Designing a nanobody against a DUF4286 protein from Porphyromonas macacae

How can a binder grip a surface where oily side chains lie among charged ones and stretches of polar backbone? Covering the oily groups is favorable, but polar groups that lose their water need new partners. This site, on the strands and loops of a DUF4286 domain-containing protein from Porphyromonas macacae, poses that problem. All structures and binding changes here come from computation, not measurement.

Target sequence: MILYNTSFFIEKSLEQEFIDFYEKHLLSLIQAESLFEKFAMFRITTQHDPEMAGYALHLYVRNREILGEYIERIQPEFAEVLSKRFGERVLSFSTEMEQI

Starting nanobody: QVQLQESGGGSVQAGGSLTLSCAASGYSFRLRIYGWFRQAPGKENEGVAAILVLFNETTYADSVKGRFTISRDNAKDTVYLRMNSLKPEDTAIYYCASKSANPDAGDEYDYWGQGTQVTVSS

Predicted complex (target, then binder):
């Protein structure tokens, strides 16, 4: 089992717009694919900068071949749509983790 | 759009200390990487130190490790370069620059200050 985490950091003033954007656009892209064993979006609670909000999207995939399909085909679409809406006012980066 | 203004340059004797400031204005101070660069007469521009503001993650050129410290103040949207144990070889114009911290962004700094002179006499 592989966990692919994507963390998002955004200015607090844009937090609700980011949540709305996730629910309206990104969630449907994730749900349209049968790639994931499960997924969830989390608010990062240990980020204590009052001017920032942090979120983590957890995507659980069976193997690296399925993860490769997500990274090559779906994640670029997320990045493009996110960049069009928020520009440089959102920072994102991803971490691949393997279950031990 | 980001605007950067350096201050704190000046003249000091070898072994002395100076602190440079880079006041940033514009957007998303916390979401950027800030770098200090320097250019001595007749030499190429070189990177000195950098900070990813959100996580306070720092890197340094080998020539300044242990002597220089980069830091940030999120309340003032300001980055600092504390320079200790200064040498004549540190004489240069020092520039503040910034770039997006997103991994998909290029490695080039896209905003630059006008520079501040640091002169170290022996």
């Amino acid at each position: 089992m592989i966990l692919y985490n994507t963390s998002f950091f955004i200015e607090k003033s844009l937090e609700q717009e980011f949540i709305d954007f996730y629910e309206k656009h990104l969630l449907s892209l994730i749900q349209a694919e049968s790639l994931f064993e499960k997924f969830a979006m989390f608010r990062i609670t240990t980020q204590h900068d009052p001017e920032m909000a942090g979120y983590a999207l957890h995507l659980y995939v069976r193997n690296r071949e399925i993860l490769g399909e997500y990274i090559e085909r779906i994640q670029p679409e997320f990045a493009e749509v996110l960049s069009k809406r928020f520009g440089e006012r959102v920072l994102s980066f991803s971490t691949e983790m393997e279950q031990i | 759009q980001v605007q950067l203004q350096e201050s704190g340059g000046g003249s000091v004797q070898a072994g002395g200390s100076l602190t440079l400031s880079c006041a940033a204005s514009g957007y998303s101070f916390r979401l950027r990487i800030y770098g200090w660069f320097r250019q001595a007469p007749g030499k190429e521009n070189e990177g000195v130190a950098a900070i990813l503001v959100l996580f306070n993650e720092t890197t340094y050129a080998d020539s300044v490790k242990g002597r220089f410290t980069i830091s940030r103040d999120n309340a003032k949207d300001t980055v600092y370069l504390r320079m200790n144990s200064l040498k004549p070889e540190d004489t240069a114009i020092y520039y503040c620059a910034s770039k997006s911290a997103n991994p998909d962004a290029g490695d080039e700094y896209d905003y630059w200050g006008q520079g501040t002179q640091v002169t170290v006499s022996s």

Residues are numbered sequentially along each chain, without an antibody numbering scheme. Mutations are always in the nanobody, whose binding loops are CDR1, CDR2 and CDR3. Each round modifies the running best and is compared with it.

1. What does S28A do in CDR1? Predicted binding is essentially unchanged, so the starting design remains the running best. The backbone of Ser28 hydrogen-bonds to target Glu11, whereas Ala28 only grazes target Glu11 and Glu88. That bond apparently contributes little.

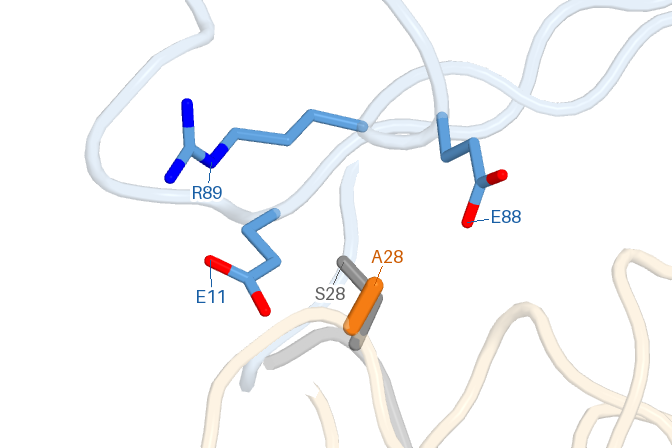
S28A near target Glu11, Glu88 and Arg89, with the old side chain gray, the new one orange and target residues blue. In every panel, a dashed line is a polar contact in that particular model; the text follows the consensus of the predictions, so the two can differ.

2. How does S100H fare in CDR3? It outperforms the starting design in silico and becomes the running best. Ser100 has no lasting target contact. His100 hydrogen-bonds to the backbone of target Glu88 and Val90 and rests against Glu88 and Leu91, although the nanobody's Asn102 gives up its own bond to Val90. The longer, polar ring probably reaches partners that serine cannot.

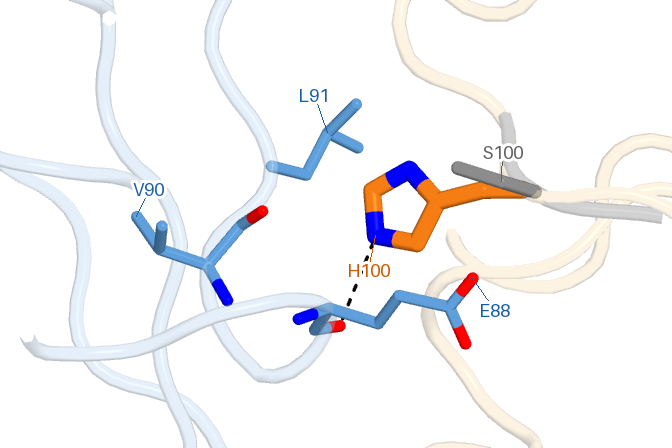
S100H with target Glu88, Val90 and Leu91.

3. What follows from R30E in CDR1? Predicted binding is reduced, and the mutation is dropped. Arg30 forms a salt bridge with target Asp49 and lies against Glu51 and Met52. Glu30 still touches Asp49 and Met52 but brings negative charge close to both target acids. Repulsion probably outweighs the contacts gained by the nanobody's Ser28 and Leu31.

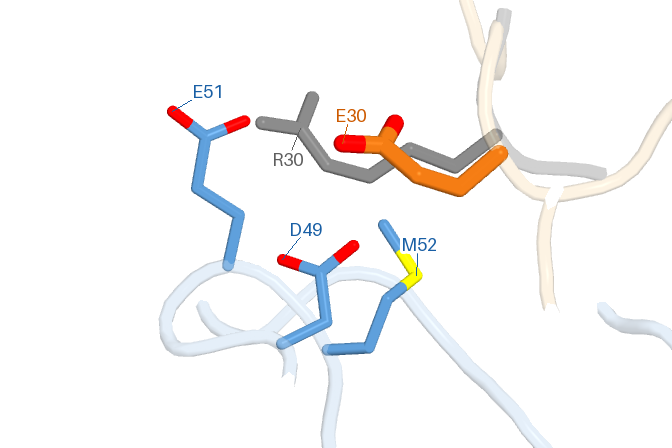
R30E with target Asp49, Glu51 and Met52.

4. What happens when R32I, L54F, N102Y and P103L are combined? The variant underperforms badly in silico and is discarded. In the running best, Arg32 pairs with target Glu88, Leu54 touches Phe9, Asn102 hydrogen-bonds to the Ser92 backbone, and Pro103 meets Phe93. No reliable complex is modelled for the variant, so the loss cannot be traced to any one mutation.

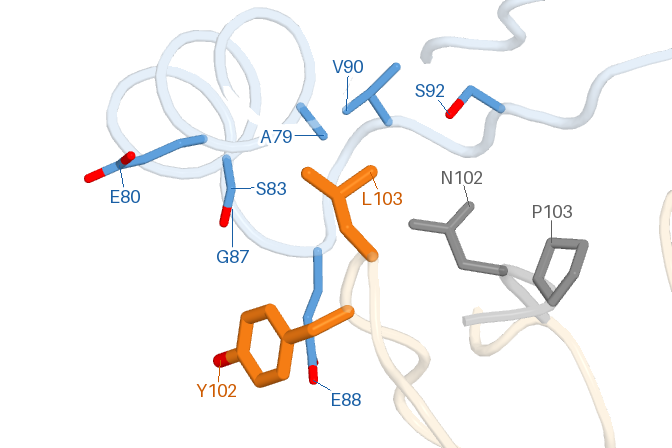
P103L and N102Y overlaid on the earlier pose, near target Ala79, Ser83, Glu88, Val90 and Ser92.

5. What is the effect of L31Y in CDR1? It is predicted to strengthen binding and joins S100H in the running best. Leu31 nestles against target Met52, Arg89, Val90 and Leu91. Tyr31 keeps those contacts and adds hydrogen bonds to target Glu11 and to the backbone of Glu11 and Arg89, while the nanobody's Leu54 now reaches Leu91. A ring tipped with a hydroxyl seems to suit this partly oily, partly polar spot.

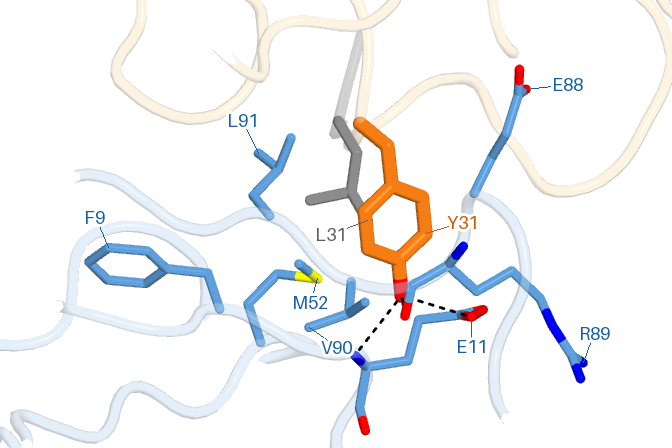
L31Y among target Glu11, Met52, Arg89, Val90 and Leu91.

6. How do R30Q, L54Y, A101S and N102L perform together? Predicted binding is greatly reduced, and none is kept. The nanobody shifts on the target. Gln30 lacks arginine's salt bridges to target Asp49 and Glu51, and Tyr54 trades Phe9 and Met52 for His48. Ser101 bonds to the target's Ser92 backbone in place of Asn102, while Leu102 moves against Leu82, Ser83 and Val90. Tyr31 also loses its backbone bond to target Glu11. The shift may explain the loss, but its cause is not isolated.

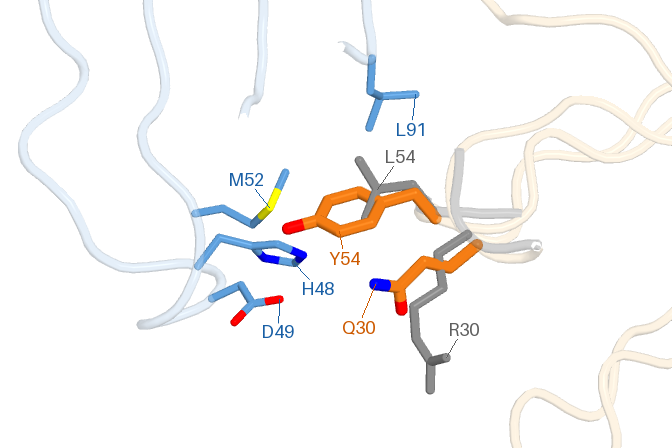
L54Y and R30Q near target His48, Asp49, Met52 and Leu91, with the old binder overlaid on the new pose.

7. What comes of Y31H, F55T, H100Y and N102T? This set is far inferior by the score and is set aside, with no dependable pose to inspect. It replaces the hydrogen-bonding Tyr31, His100 and Asn102, along with Phe55, which lies against target Phe9, His48 and Phe93. Any of these changes could be responsible.

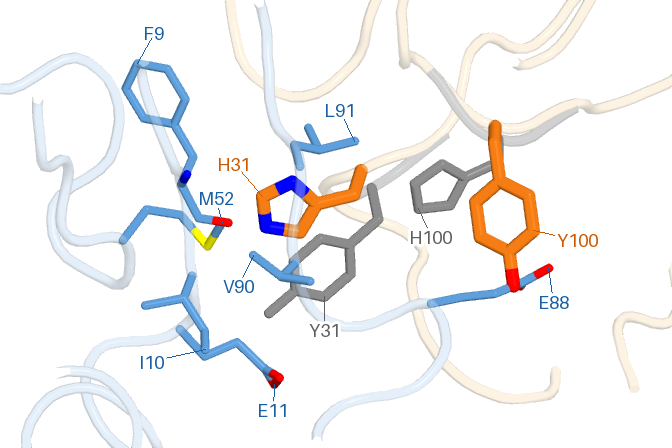
Y31H and H100Y overlaid on the earlier pose, near target Glu11, Met52, Glu88, Val90 and Leu91.

8. How does the combination of S28G, R30S, L54V and D107E do? It is expected to enhance affinity, and all four mutations enter the running best. Ser30 replaces arginine's salt bridges with a hydrogen bond to target Asp49 and still touches Met52. Val54 keeps leucine's contacts with target Phe9, Met52 and Leu91, while Gly28 and Glu107 make no steady contact. Framework Arg72 gains a bond to the target's His48 backbone, and Asn102 regains its bond to Val90. Arg32 loses its salt bridge to target Glu88, but Asp110 also escapes that acid's like charge. Smaller side chains may allow a closer fit, though no single mutation can be credited.

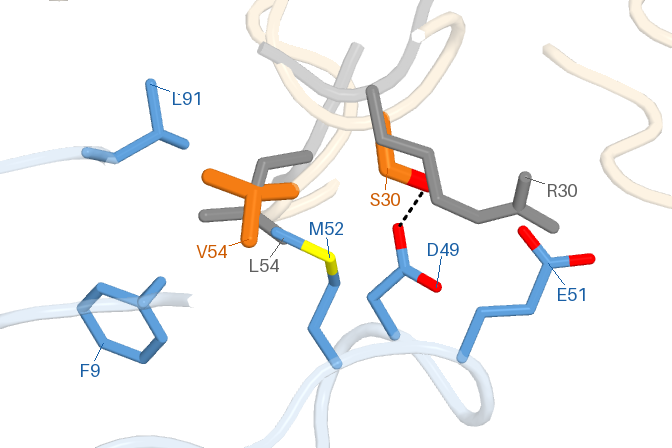
L54V and R30S with target Phe9, Asp49, Glu51, Met52 and Leu91.

9. What does A101F do in CDR3? It is predicted to weaken binding sharply, so alanine stays. Ala101 only brushes target Leu91 and Phe93, and phenylalanine yields no credible complex. Despite these oily neighbors, there may be too little room for a ring between the nanobody's hydrogen-bonding His100 and Asn102.

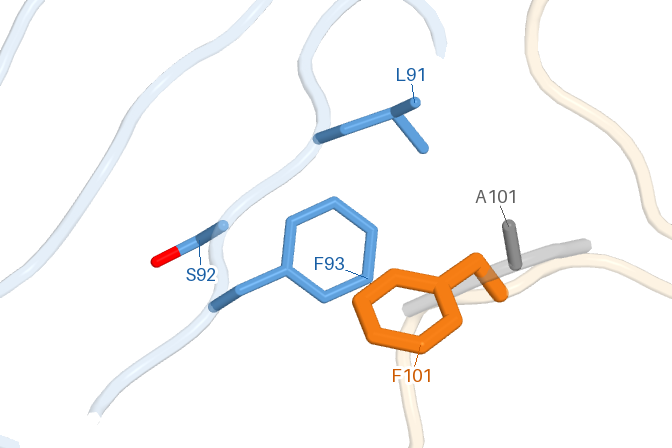
A101F overlaid on the earlier pose, beside target Leu91, Ser92 and Phe93.

10. What results from S30R, Y31V, V54S and A101W? The variant falls far behind in silico and is not pursued. Its placement is uncertain. Arg30 has been tolerated before, but Val31 lacks tyrosine's hydroxyl, Ser54 is polar where valine meets oily target residues, and Trp101 is even larger than the phenylalanine of round 9. These possible costs cannot be separated.

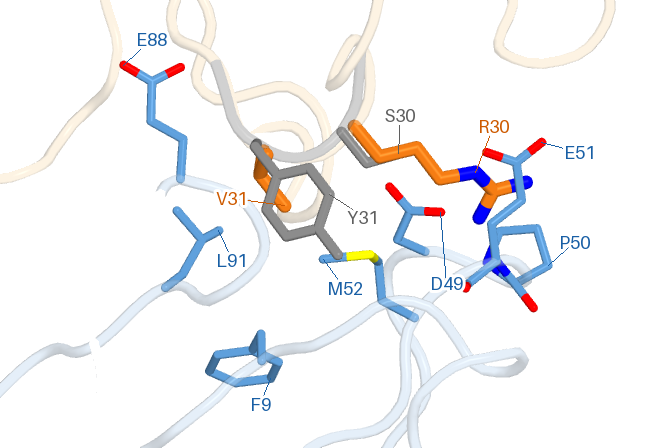
Y31V and S30R overlaid on the earlier pose, near target Asp49, Glu51, Met52, Glu88 and Leu91.

11. How do Y27H, V53T, V54M and F55Y fare? Together they are expected to reduce affinity greatly, and the running best stands. His27 loses tyrosine's contact with target Arg89, and Thr53 loses valine's faint touch on Asp49. Met54 and Tyr55 keep their predecessors' partners, with Met54 adding target Asp49. Arg72 loses its bond to target His48, while Arg32 and Asp110 both return to Glu88. These modest changes do not clearly explain so large a drop.

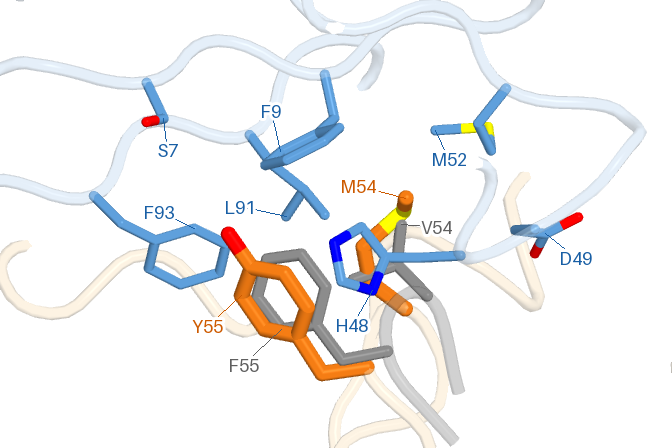
V54M and F55Y with target Phe9, His48, Asp49, Met52, Leu91 and Phe93.

12. What is the effect of N102F in CDR3? Predicted binding falls steeply, and asparagine is retained. Asn102 hydrogen-bonds to the backbone of target Val90 and Ser92 and leans on Leu91. No trustworthy pose emerges with phenylalanine, whose bulky side chain cannot form such bonds.

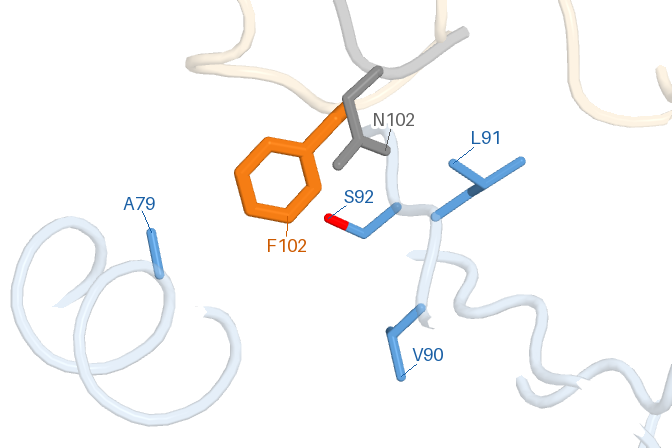
N102F overlaid on the earlier pose, near target Ala79, Val90, Leu91 and Ser92.

13. What about N102D at the same position? It too is far inferior by the score and is rejected, again without a reliable pose. Aspartate matches asparagine's size but is charged and lacks the amide's hydrogen-bond donor. Together with round 12, this suggests that the target backbone here needs a neutral partner able to donate hydrogen bonds.

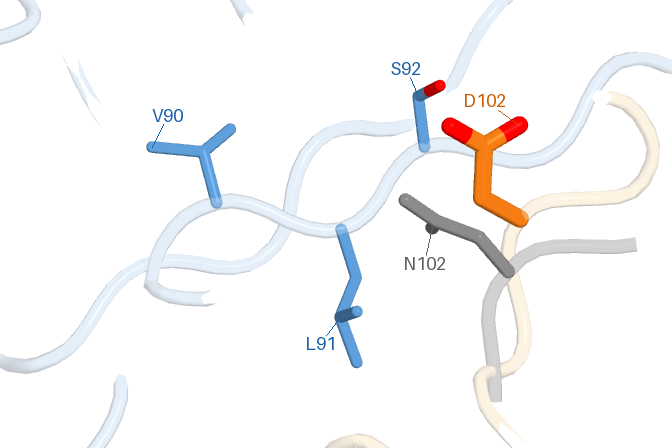
N102D overlaid on the earlier pose, beside target Val90, Leu91 and Ser92.

14. How does H100F perform in CDR3? It underperforms heavily in silico, so histidine stays. His100 rests on target Glu88 and bonds to its backbone, whereas the variant cannot be placed with confidence. Phenylalanine offers a ring without nitrogens, suggesting that histidine's hydrogen bonding matters as well as its reach.

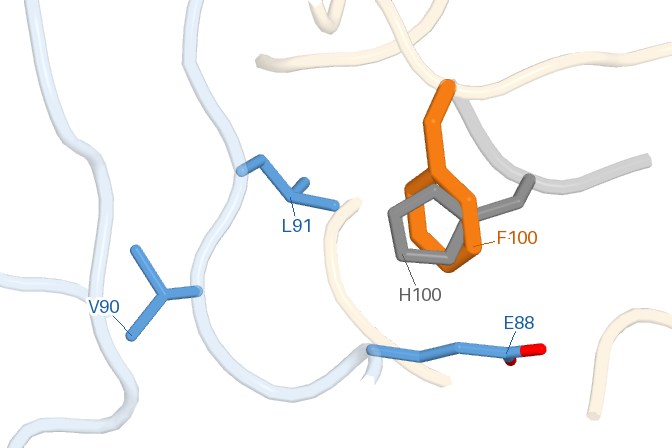
H100F overlaid on the earlier pose, near target Glu88, Val90 and Leu91.

15. What follows from V54Y in CDR2? It is predicted to weaken binding, and valine is kept. Tyr54 retains target Phe9, Met52 and Leu91 and adds His48 and Asp49. However, framework Arg72 and Asn74 lose their hydrogen bonds to those same added residues, Ser30 leaves target Met52, and Arg32 and Asp110 again approach Glu88. The larger ring probably displaces useful neighboring contacts.

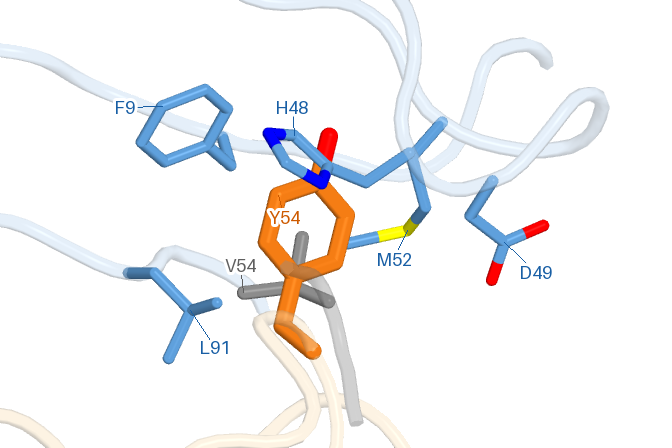
V54Y with target Phe9, His48, Asp49, Met52 and Leu91.

16. What does Y31G do in CDR1? Predicted binding is severely reduced, and tyrosine stays. No convincing complex is found. Glycine removes the side chain that spans target Glu11, Met52 and Arg89 through Leu91, probably leaving a gap and loosening the loop.

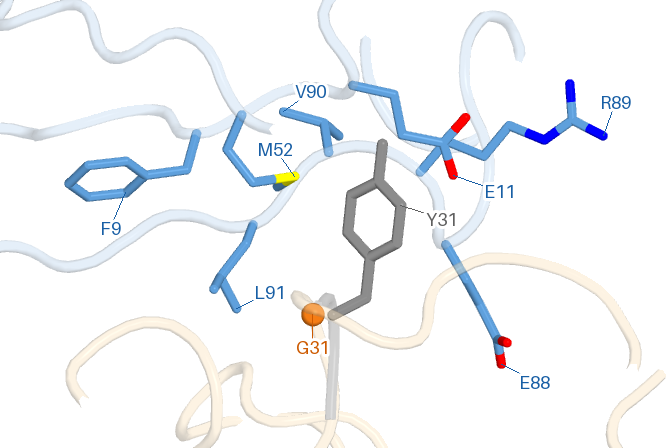
Y31G overlaid on the earlier pose, among target Glu11, Met52, Arg89, Val90 and Leu91.

17. What comes of Y27Q, Y31M, V54T and F55W? They are expected to reduce affinity substantially and are not adopted. Gln27 removes the ring touching target Arg89, Met31 lacks tyrosine's hydroxyl, and Thr54 and Trp55 add polarity and bulk beside target Phe9. Without a dependable pose, their separate effects remain unknown.

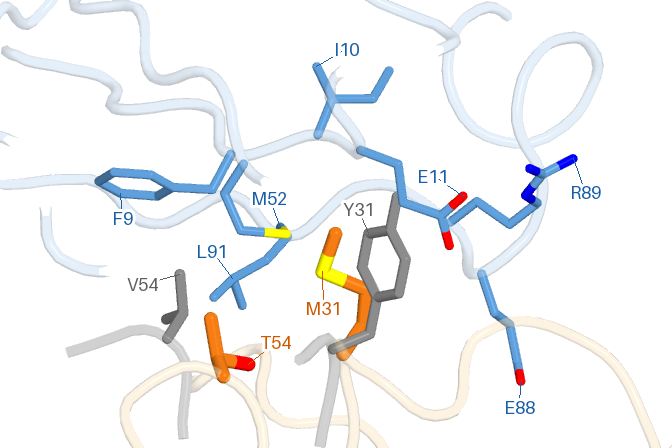
Y31M and V54T overlaid on the earlier pose, near target Phe9, Glu11, Met52, Arg89 and Leu91.

The best design overall comes from round 8 and carries S28G, R30S, L31Y, L54V, S100H and D107E. It far outperforms the starting nanobody in silico, and its interface is modelled with confidence.

Final nanobody: QVQLQESGGGSVQAGGSLTLSCAASGYGFSYRIYGWFRQAPGKENEGVAAILVVFNETTYADSVKGRFTISRDNAKDTVYLRMNSLKPEDTAIYYCASKHANPDAGEEYDYWGQGTQVTVSS

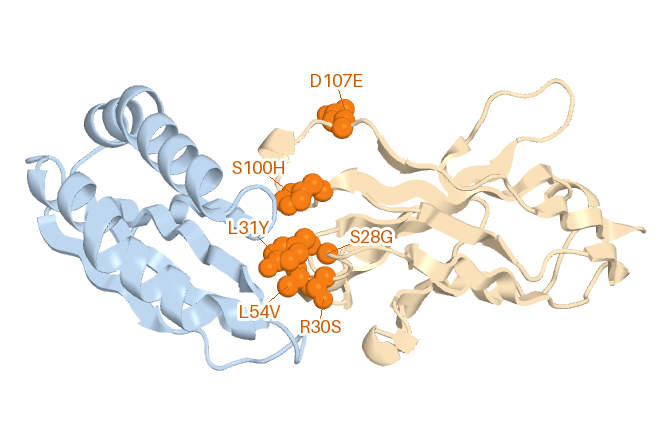
The whole final complex, with the target pale blue, the nanobody pale orange and side chains that differ from the start as orange spheres.

What does this target want from a binder? The predictions favor tyrosine at nanobody position 31, combining packing with hydrogen bonds around target Glu11 and Arg89. They favor histidine at 100 and asparagine at 102 to bond with the target backbone at Glu88, Val90 and Ser92. A compact aliphatic residue at 54, together with Phe55 and Pro103, covers the target's oily Phe9, Met52, Leu91 and Phe93. Ser30, Arg72 and Asn74 supply polar partners for target His48 and Asp49, and Tyr27 meets Arg89, although the individual worth of these contacts is untested. The predictions disfavor an acid at nanobody position 30 or 102, phenylalanine at 100, 101 or 102, tyrosine at 54, and removal of the side chain at 31.